Substitutions in a minibinder against Nitrososphaera CheC

A surface that mixes nonpolar side chains with acidic ones poses a chemical problem: a binder must cover the greasy parts without stranding a charge away from water. The largely helical site considered here, on the Nitrososphaera chemotaxis protein CheC, is such a surface. All structures and binding changes come from computational prediction rather than measurement.

Target sequence: MELKTLKELLNSYIRTKTMPAFSMILGEEVEYSVRSMNMLHLQDIDGILLPFMNQEMCAIYLRAEGDVHIGMLLFMQESQALTLAARLLGKEAMDRLDTLGKSSLAEVGNILLAGSFLNAISNSTGFRIDCSVPGFAIESLGAILGDPISEIAARTNSLILAGVELRSLKSNVRVYIFLFFGPEDIKKLLAHAKE

Starting binder, 80 residues: KKENLEEYKELYKEFKKYLEEGERNKVYSIYYQLMRILYSKNDKEVIEVRDKLRKVVRETFDKEEMLKIFEEIIKVFEKN

Predicted starting complex, target first:
Amino acid sequence: MELKTLKELLNSYIRTKTMPAFSMILGEEVEYSVRSMNMLHLQDIDGILLPFMNQEMCAIYLRAEGDVHIGMLLFMQESQALTLAARLLGKEAMDRLDTLGKSSLAEVGNILLAGSFLNAISNSTGFRIDCSVPGFAIESLGAILGDPISEIAARTNSLILAGVELRSLKSNVRVYIFLFFGPEDIKKLLAHAKE
Amino acid sequence: KKENLEEYKELYKEFKKYLEEGERNKVYSIYYQLMRILYSKNDKEVIEVRDKLRKVVRETFDKEEMLKIFEEIIKVFEKN
């Protein structure tokens, strides 16, 4: 029940804020899917994620704090990161991510996670939420996931992991969002959210 | 940029402390911080100790064995 309601809220926030923001960035239609929603006990997390843990990803990590605590990860394969960075910089192609390319991707993370997703939460709950400076990494997913999971593990014995996919329809740019919630943060969100 | 061996030793001290205190949540917090480091390396020796620790944490959660493996991890990083 609690996860079903959370999934409905996430669908609303992504549909109304995050998907349109990505569409505006790319100048084309974007579709989304809330691919997964799982309550994971700490002892089981790395076993469940094992198939993905050695995959190298380009990732932007932000952390929301205040009335709720949410870990937020935007990640993609390097080829997708190069395509996205090229579009942001007005180039036809890029062979590698330079400093400007990485900075532009971090800004996409700010827009999609802080400016759209967290804004939707703040508007629907009245919560005061502070967001971290985005962290950028090109690492295996296992290395990238260590920090967000460890931060929640310090406070609770389980977490809720939500997975969202965004895909542009014309250029087929695929990006993924992981959202990490503690059970107490979910209770707060569901108690205060207005549709 | 080289890994800071002092960071591993601090993590070990906290890991041992929380294991002895029975603070299981905090043991897992240290474990996942360690995974951040171990999954950033492709060294065969690192992969072996990483997988060994993961197996014990998942299957038995044996205090003595986890501490022994963490000490092995520190030795692997001391070589580098």
């Amino acid at each position: 029940m609690e996860l079903k309601t959370l999934k409905e809220l996430l669908n609303s926030y992504i549909r109304t804020k995050t998907m349109p923001a990505f569409s505006m960035i790319l100048g084309e239609e974007v579709e989304y899917s809330v691919r997964s929603m799982n309550m994971l006990h700490l002892q089981d997390i790395d076993g469940i994620l094992l198939p993905f843990m050695n995959q190298e990803m380009c990732a932007i990590y932000l952390r929301a704090e205040g009335d709720v605590h949410i870990g937020m990860l935007l990640f993609m394969q390097e080829s997708q990161a190069l395509t996205l960075a090229a579009r942001l910089l007005g180039k036809e192609a890029m062979d590698r991510l330079d400093t400007l390319g990485k900075s532009s991707l971090a800004e996409v993370g700010n827009i999609l996670l802080a400016g759209s997703f967290l804004n939707a939460i703040s508007n629907s709950t009245g919560f005061r939420i502070d967001c971290s400076v985005p962290g950028f990494a090109i690492e295996s997913l296992g290395a990238i996931l260590g920090d967000p999971i460890s931060e929640i593990a310090a406070r609770t014995n389980s977490l809720i992991l939500a997975g969202v996919e965004l895909r542009s329809l014309k250029s087929n740019v695929r990006v993924y969002i992981f959202l990490f919630f503690g059970p107490e943060d979910i209770k707060k969100l569901l108690a205060h959210a207005k549709e | 940029k080289k890994e800071n061996l002092e960071e591993y030793k601090e993590l070990y001290k906290e890991f041992k402390k929380y294991l002895e205190e029975g603070e299981r949540n905090k043991v897992y917090s240290i474990y996942y911080q360690l995974m951040r480091i171990l999954y950033s390396k492709n060294d065969k020796e690192v992969i072996e100790v990483r997988d060994k620790l993961r197996k014990v944490v998942r299957e038995t959660f044996d205090k003595e064995e986890m501490l022994k493996i963490f000490e092995e991890i520190i030795k692997v990083f001391e070589k580098n």

The binder meets CheC mainly through its second helix, with support from the third. Each mutant is built on and compared with the current lead, initially the starting design.

R36W is expected to weaken binding. Arg36, on binder helix 2, forms a salt bridge with target Asp147. Tryptophan cannot pair with that charge, a likely cause, although the mutant cannot be placed reliably. Arginine stays.

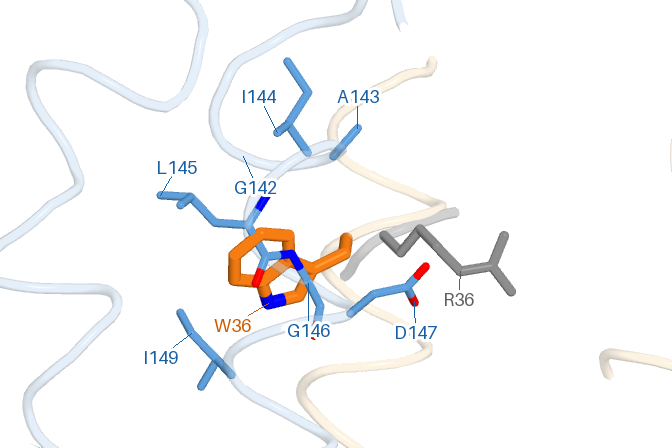
R36W overlaid on the earlier pose near target Asp147, with the old side chain gray, the new one orange and target residues blue. Each close-up shows one of several predicted models, with close polar atoms joined by dashes; a bond that most other predictions lack is treated as absent in the text.

In our computational screen, R58S is predicted to strengthen binding. Arg58, on binder helix 3, only grazes target Gln43, Asp46 and Gly47, and serine just brushes Gln43. Removing a long, flexible side chain that contributes little may ease the fit. This mutant becomes the current lead.

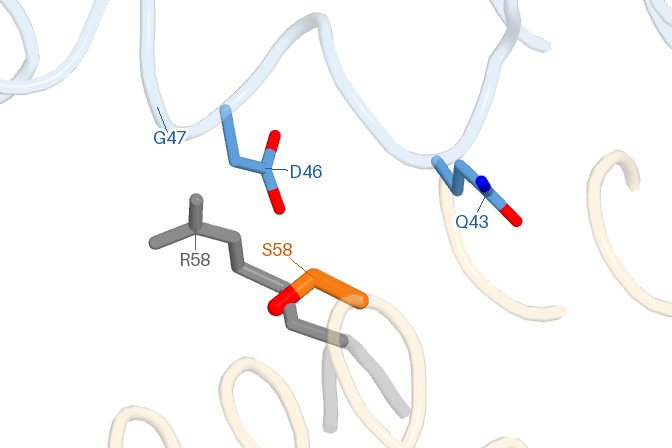
R58S beside target Gln43, Asp46 and Gly47.

N25Q with N42K may leave the binder about as potent as the current lead, by prediction. On binder helix 2, Gln25 preserves asparagine's hydrogen bonds to the backbone of target Ala153 and Ala154 but loses contact with Asn157. Binder Lys42, in a loop, only skims target Glu56. The pair is set aside.

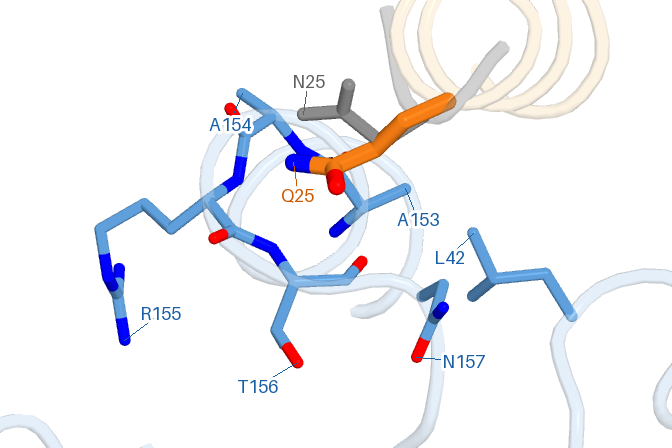
N25Q near target Ala153, Ala154, Thr156 and Asn157.

Y32H with Y39W, both on helix 2, is expected to weaken binding. Binder His32 still rests against target Ile149 and Ser150 but lacks tyrosine's hydrogen bonds to Asp46 and the Leu42 backbone. Binder Trp39 keeps tyrosine's contacts and adds target Leu50 and Asn54. The losses may outweigh the gains, but neither substitution is isolated, and neither is kept.

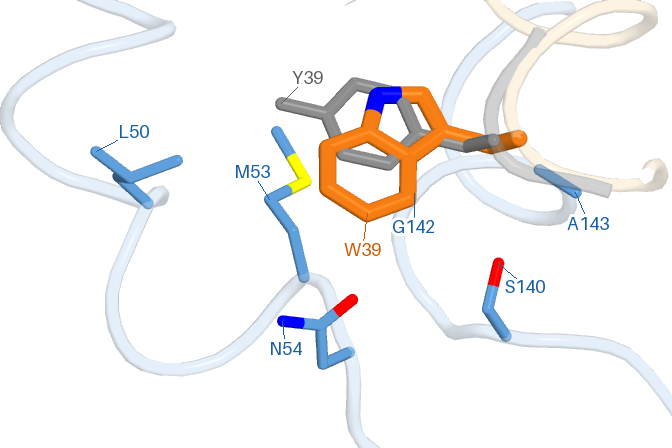
Y39W among target Leu50, Met53, Asn54 and Ser140.

The screen predicts much weaker binding for Y32L with M35R. Leucine removes the ring and hydroxyl of binder Tyr32, while arginine puts a charge where binder Met35 lightly touches target Gly142 and Ala143. Either could be harmful, and no dependable pose emerges. Both are dropped.

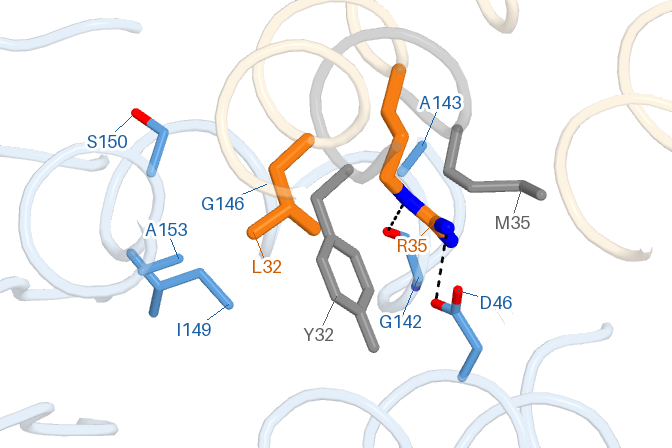
Y32L and M35R near target Asp46, Gly142, Ala143 and Ile149.

S29F may render the binder less potent, as modelled. Ser29, on binder helix 2, hydrogen-bonds to the backbone of target Ser150 and nestles against Ala153 and Ala154. Phenylalanine touches only Ser150, and a new hydrogen bond from binder Gln33 to that residue apparently does not compensate. Serine remains.

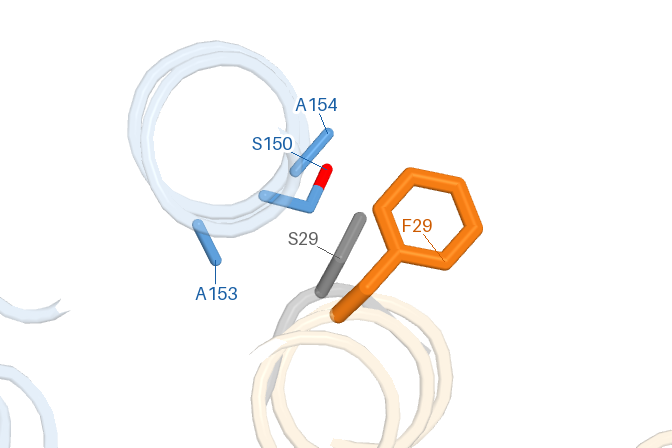
S29F facing target Ser150, Ala153 and Ala154.

S29K with R54W is expected to weaken binding greatly. Lysine may crowd the close fit of binder Ser29, while tryptophan replaces a helix 3 arginine lying against target Asp46 and Leu50. The mutant's placement is uncertain and the effects cannot be separated. The current lead stands.

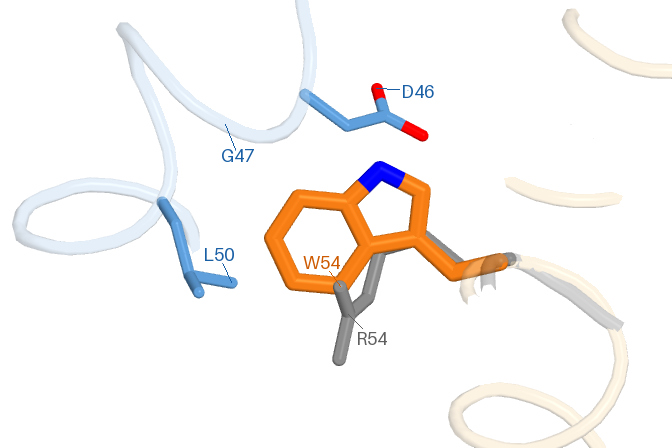
R54W overlaid on the earlier pose, with target Asp46, Gly47 and Leu50.

In the screen, K1M with K26L is predicted to strengthen binding. Binder position 1 has no stable target contact in either form. On helix 2, Leu26 settles against target Ala154, which lysine hardly reaches, and binder Tyr32 gains a hydrogen bond to the backbone of target Asp46. Better nonpolar packing is plausible, though the credit belongs to the pair. Both are carried forward.

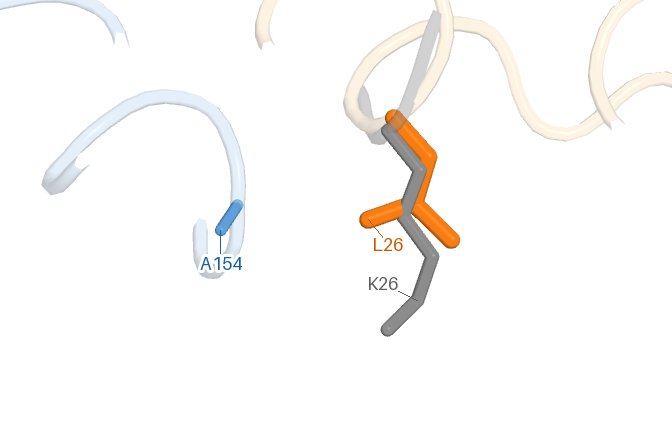
K26L beside target Ala154.

N42K alone may render the binder more potent than the current lead, according to the prediction. Binder Asn42 has no lasting target partner, whereas lysine reaches from the loop to form a salt bridge with target Glu56. Charge pairing may explain the gain, even as binder Tyr32 loses its new backbone bond. The earlier neutral result alongside N25Q suggests that context matters. Lys42 is retained.

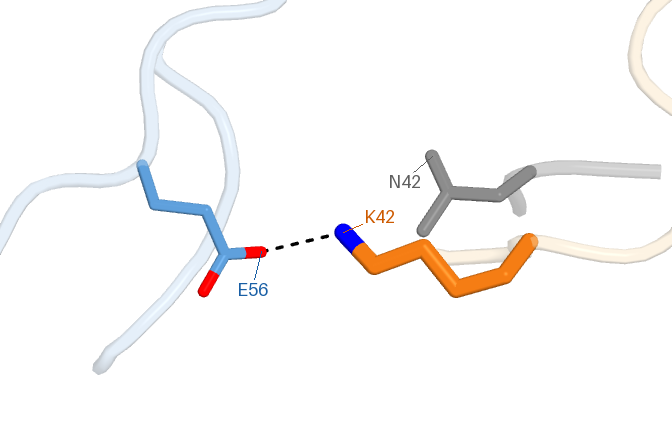
N42K beside target Glu56.

R50Q is expected to weaken binding sharply. Arg50, on binder helix 3, hydrogen-bonds to target Asn54, but glutamine bonds to Asp46 instead. Binder Tyr32 trades its bond to the target's Asp46 side chain for backbone bonds, binder Tyr39 takes up Asp46, and binder Asn25 loses its bond to target Ala153. The arginine may therefore help align the wider interface, and it stays.

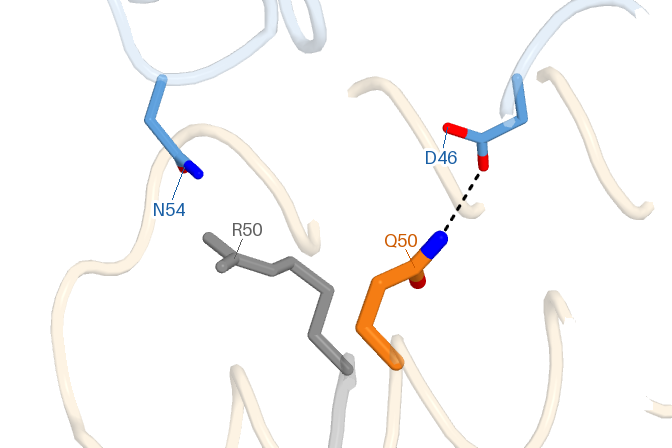
R50Q with target Asp46 and Asn54.

Our screen predicts weaker binding for S29Q. Glutamine lies against target Ser150, Ala153 and Ala154 but forfeits serine's hydrogen bond to the backbone, and binder Lys42 loses its salt bridge. New hydrogen bonds elsewhere, including those to target Gln43, seem insufficient. As with phenylalanine, a larger side chain appears ill suited here and is not kept.

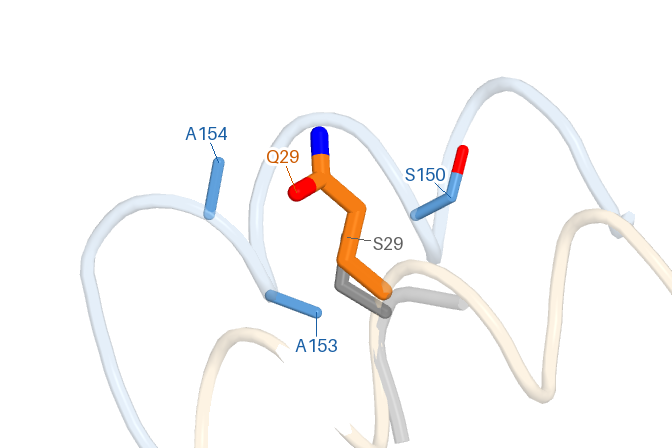
S29Q facing target Ser150, Ala153 and Ala154.

Y28I may lower the binder's predicted potency. Tyr28, on binder helix 2, covers target Leu42 and Gln43, whereas isoleucine meets Leu42 and Ala153. Among other shifts, binder Tyr32 loses its contact with target Ile45 and its hydrogen bond to Asp46. The flat ring may support its neighbour better than a branched side chain does, and Tyr28 remains.

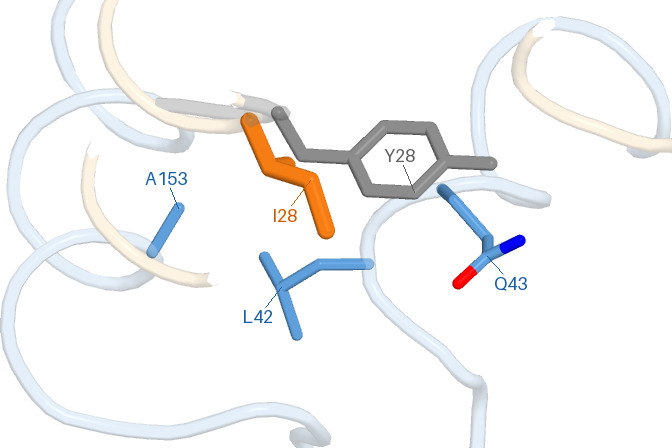
Y28I near target Leu42, Gln43 and Ala153.

Y32W is expected to improve binding. Tryptophan gives up the hydrogen bond to target Asp46 but presses against that residue, keeps Ile45, Ile149 and Ser150, and also reaches Met53. Broad packing thus seems able to outweigh the hydroxyl's bond, which would also fit the poorer results of mutants carrying the smaller histidine or leucine. This becomes the current lead.

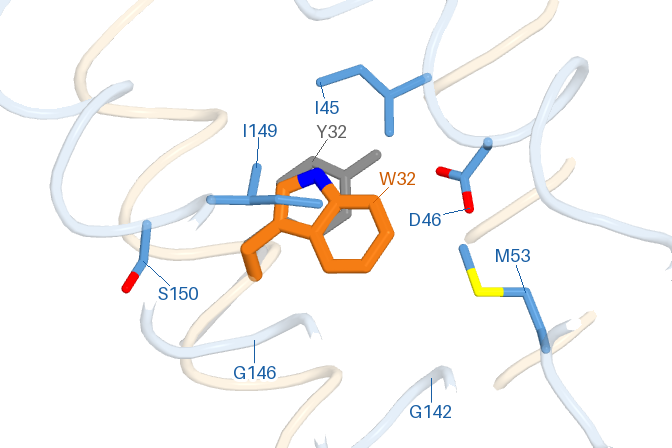
Y32W among target Ile45, Asp46, Met53, Ile149 and Ser150.

In the screen, W32N with Y39I is predicted to weaken binding severely. The pair removes both the broad indole and the binder ring resting on target Met53, Gly142 and Ala143. Lost packing is a reasonable inference, but no trustworthy pose supports it. Neither is adopted.

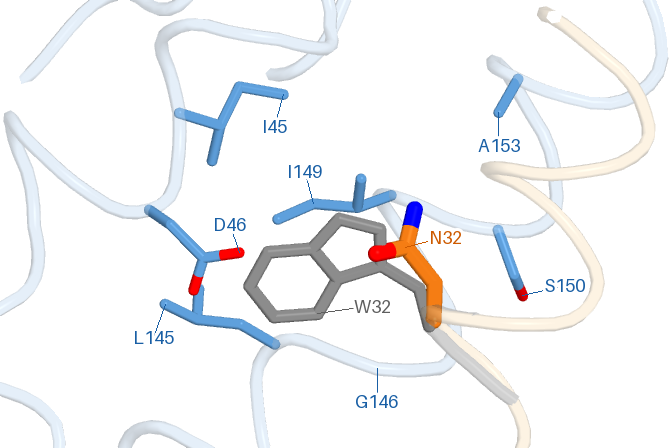
W32N overlaid on the earlier pose, near target Ile45, Asp46 and Ile149.

Y39K may render the binder far less potent, as computed. Besides its ring contacts, binder Tyr39 hydrogen-bonds through its backbone to target Ser140. The mutant has no convincing bound arrangement, but a flexible, charged lysine probably suits the largely nonpolar patch under the ring poorly. Tyrosine stays.

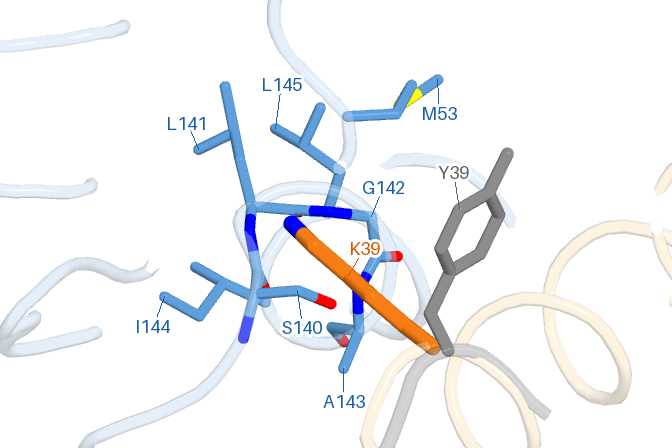
Y39K overlaid on the earlier pose, near target Met53, Ser140, Gly142 and Ala143.

Y8I is expected to improve binding. This position on binder helix 1 makes no persistent target contact with either side chain, so the contacts do not explain the gain. The substitution is kept.

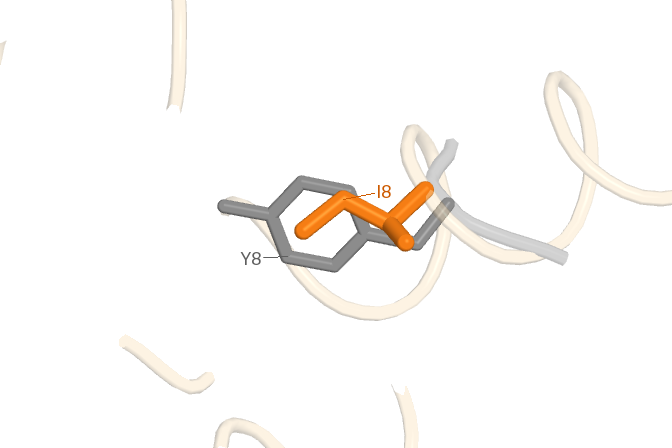
Y8I, with no target residue close enough to draw.

The best design combines K1M, Y8I, K26L, Y32W, N42K and R58S. It has a confidently modelled interface and is predicted to bind far better than the start.

Final sequence: MKENLEEIKELYKEFKKYLEEGERNLVYSIYWQLMRILYSKKDKEVIEVRDKLRKVVSETFDKEEMLKIFEEIIKVFEKN

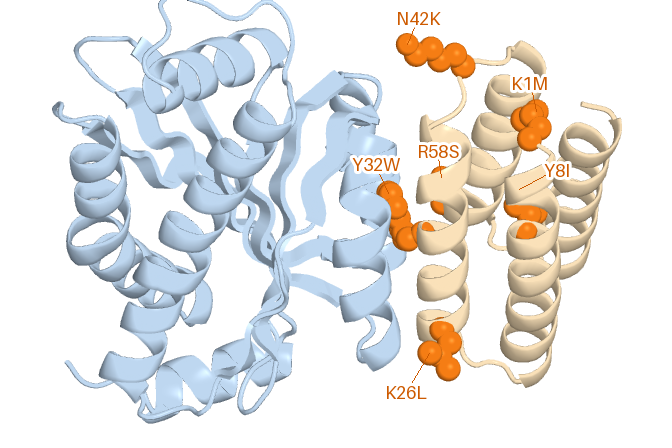
The final complex, with the target pale blue, the binder pale orange and side chains differing from the start as orange spheres.

The predictions favor an aromatic face on binder helix 2: Tyr28 against target Leu42 and Gln43, Trp32 across target Ile45, Met53 and Ile149, and Tyr39 over target Gly142 and Ala143. They also favor a small hydrogen-bond donor at binder position 29, an amide at 25 to meet the target backbone, and arginines at 36 and 50, facing target Asp147 and Asn54.

Around this core, the preferred binder has a short serine at 58, leucine at 26 (tested only with K1M) and lysine at 42, although that salt bridge is not among the final contacts. The predictions argue against enlarging Ser29, replacing the interface rings with smaller or charged side chains, and giving up Arg36 or Arg50.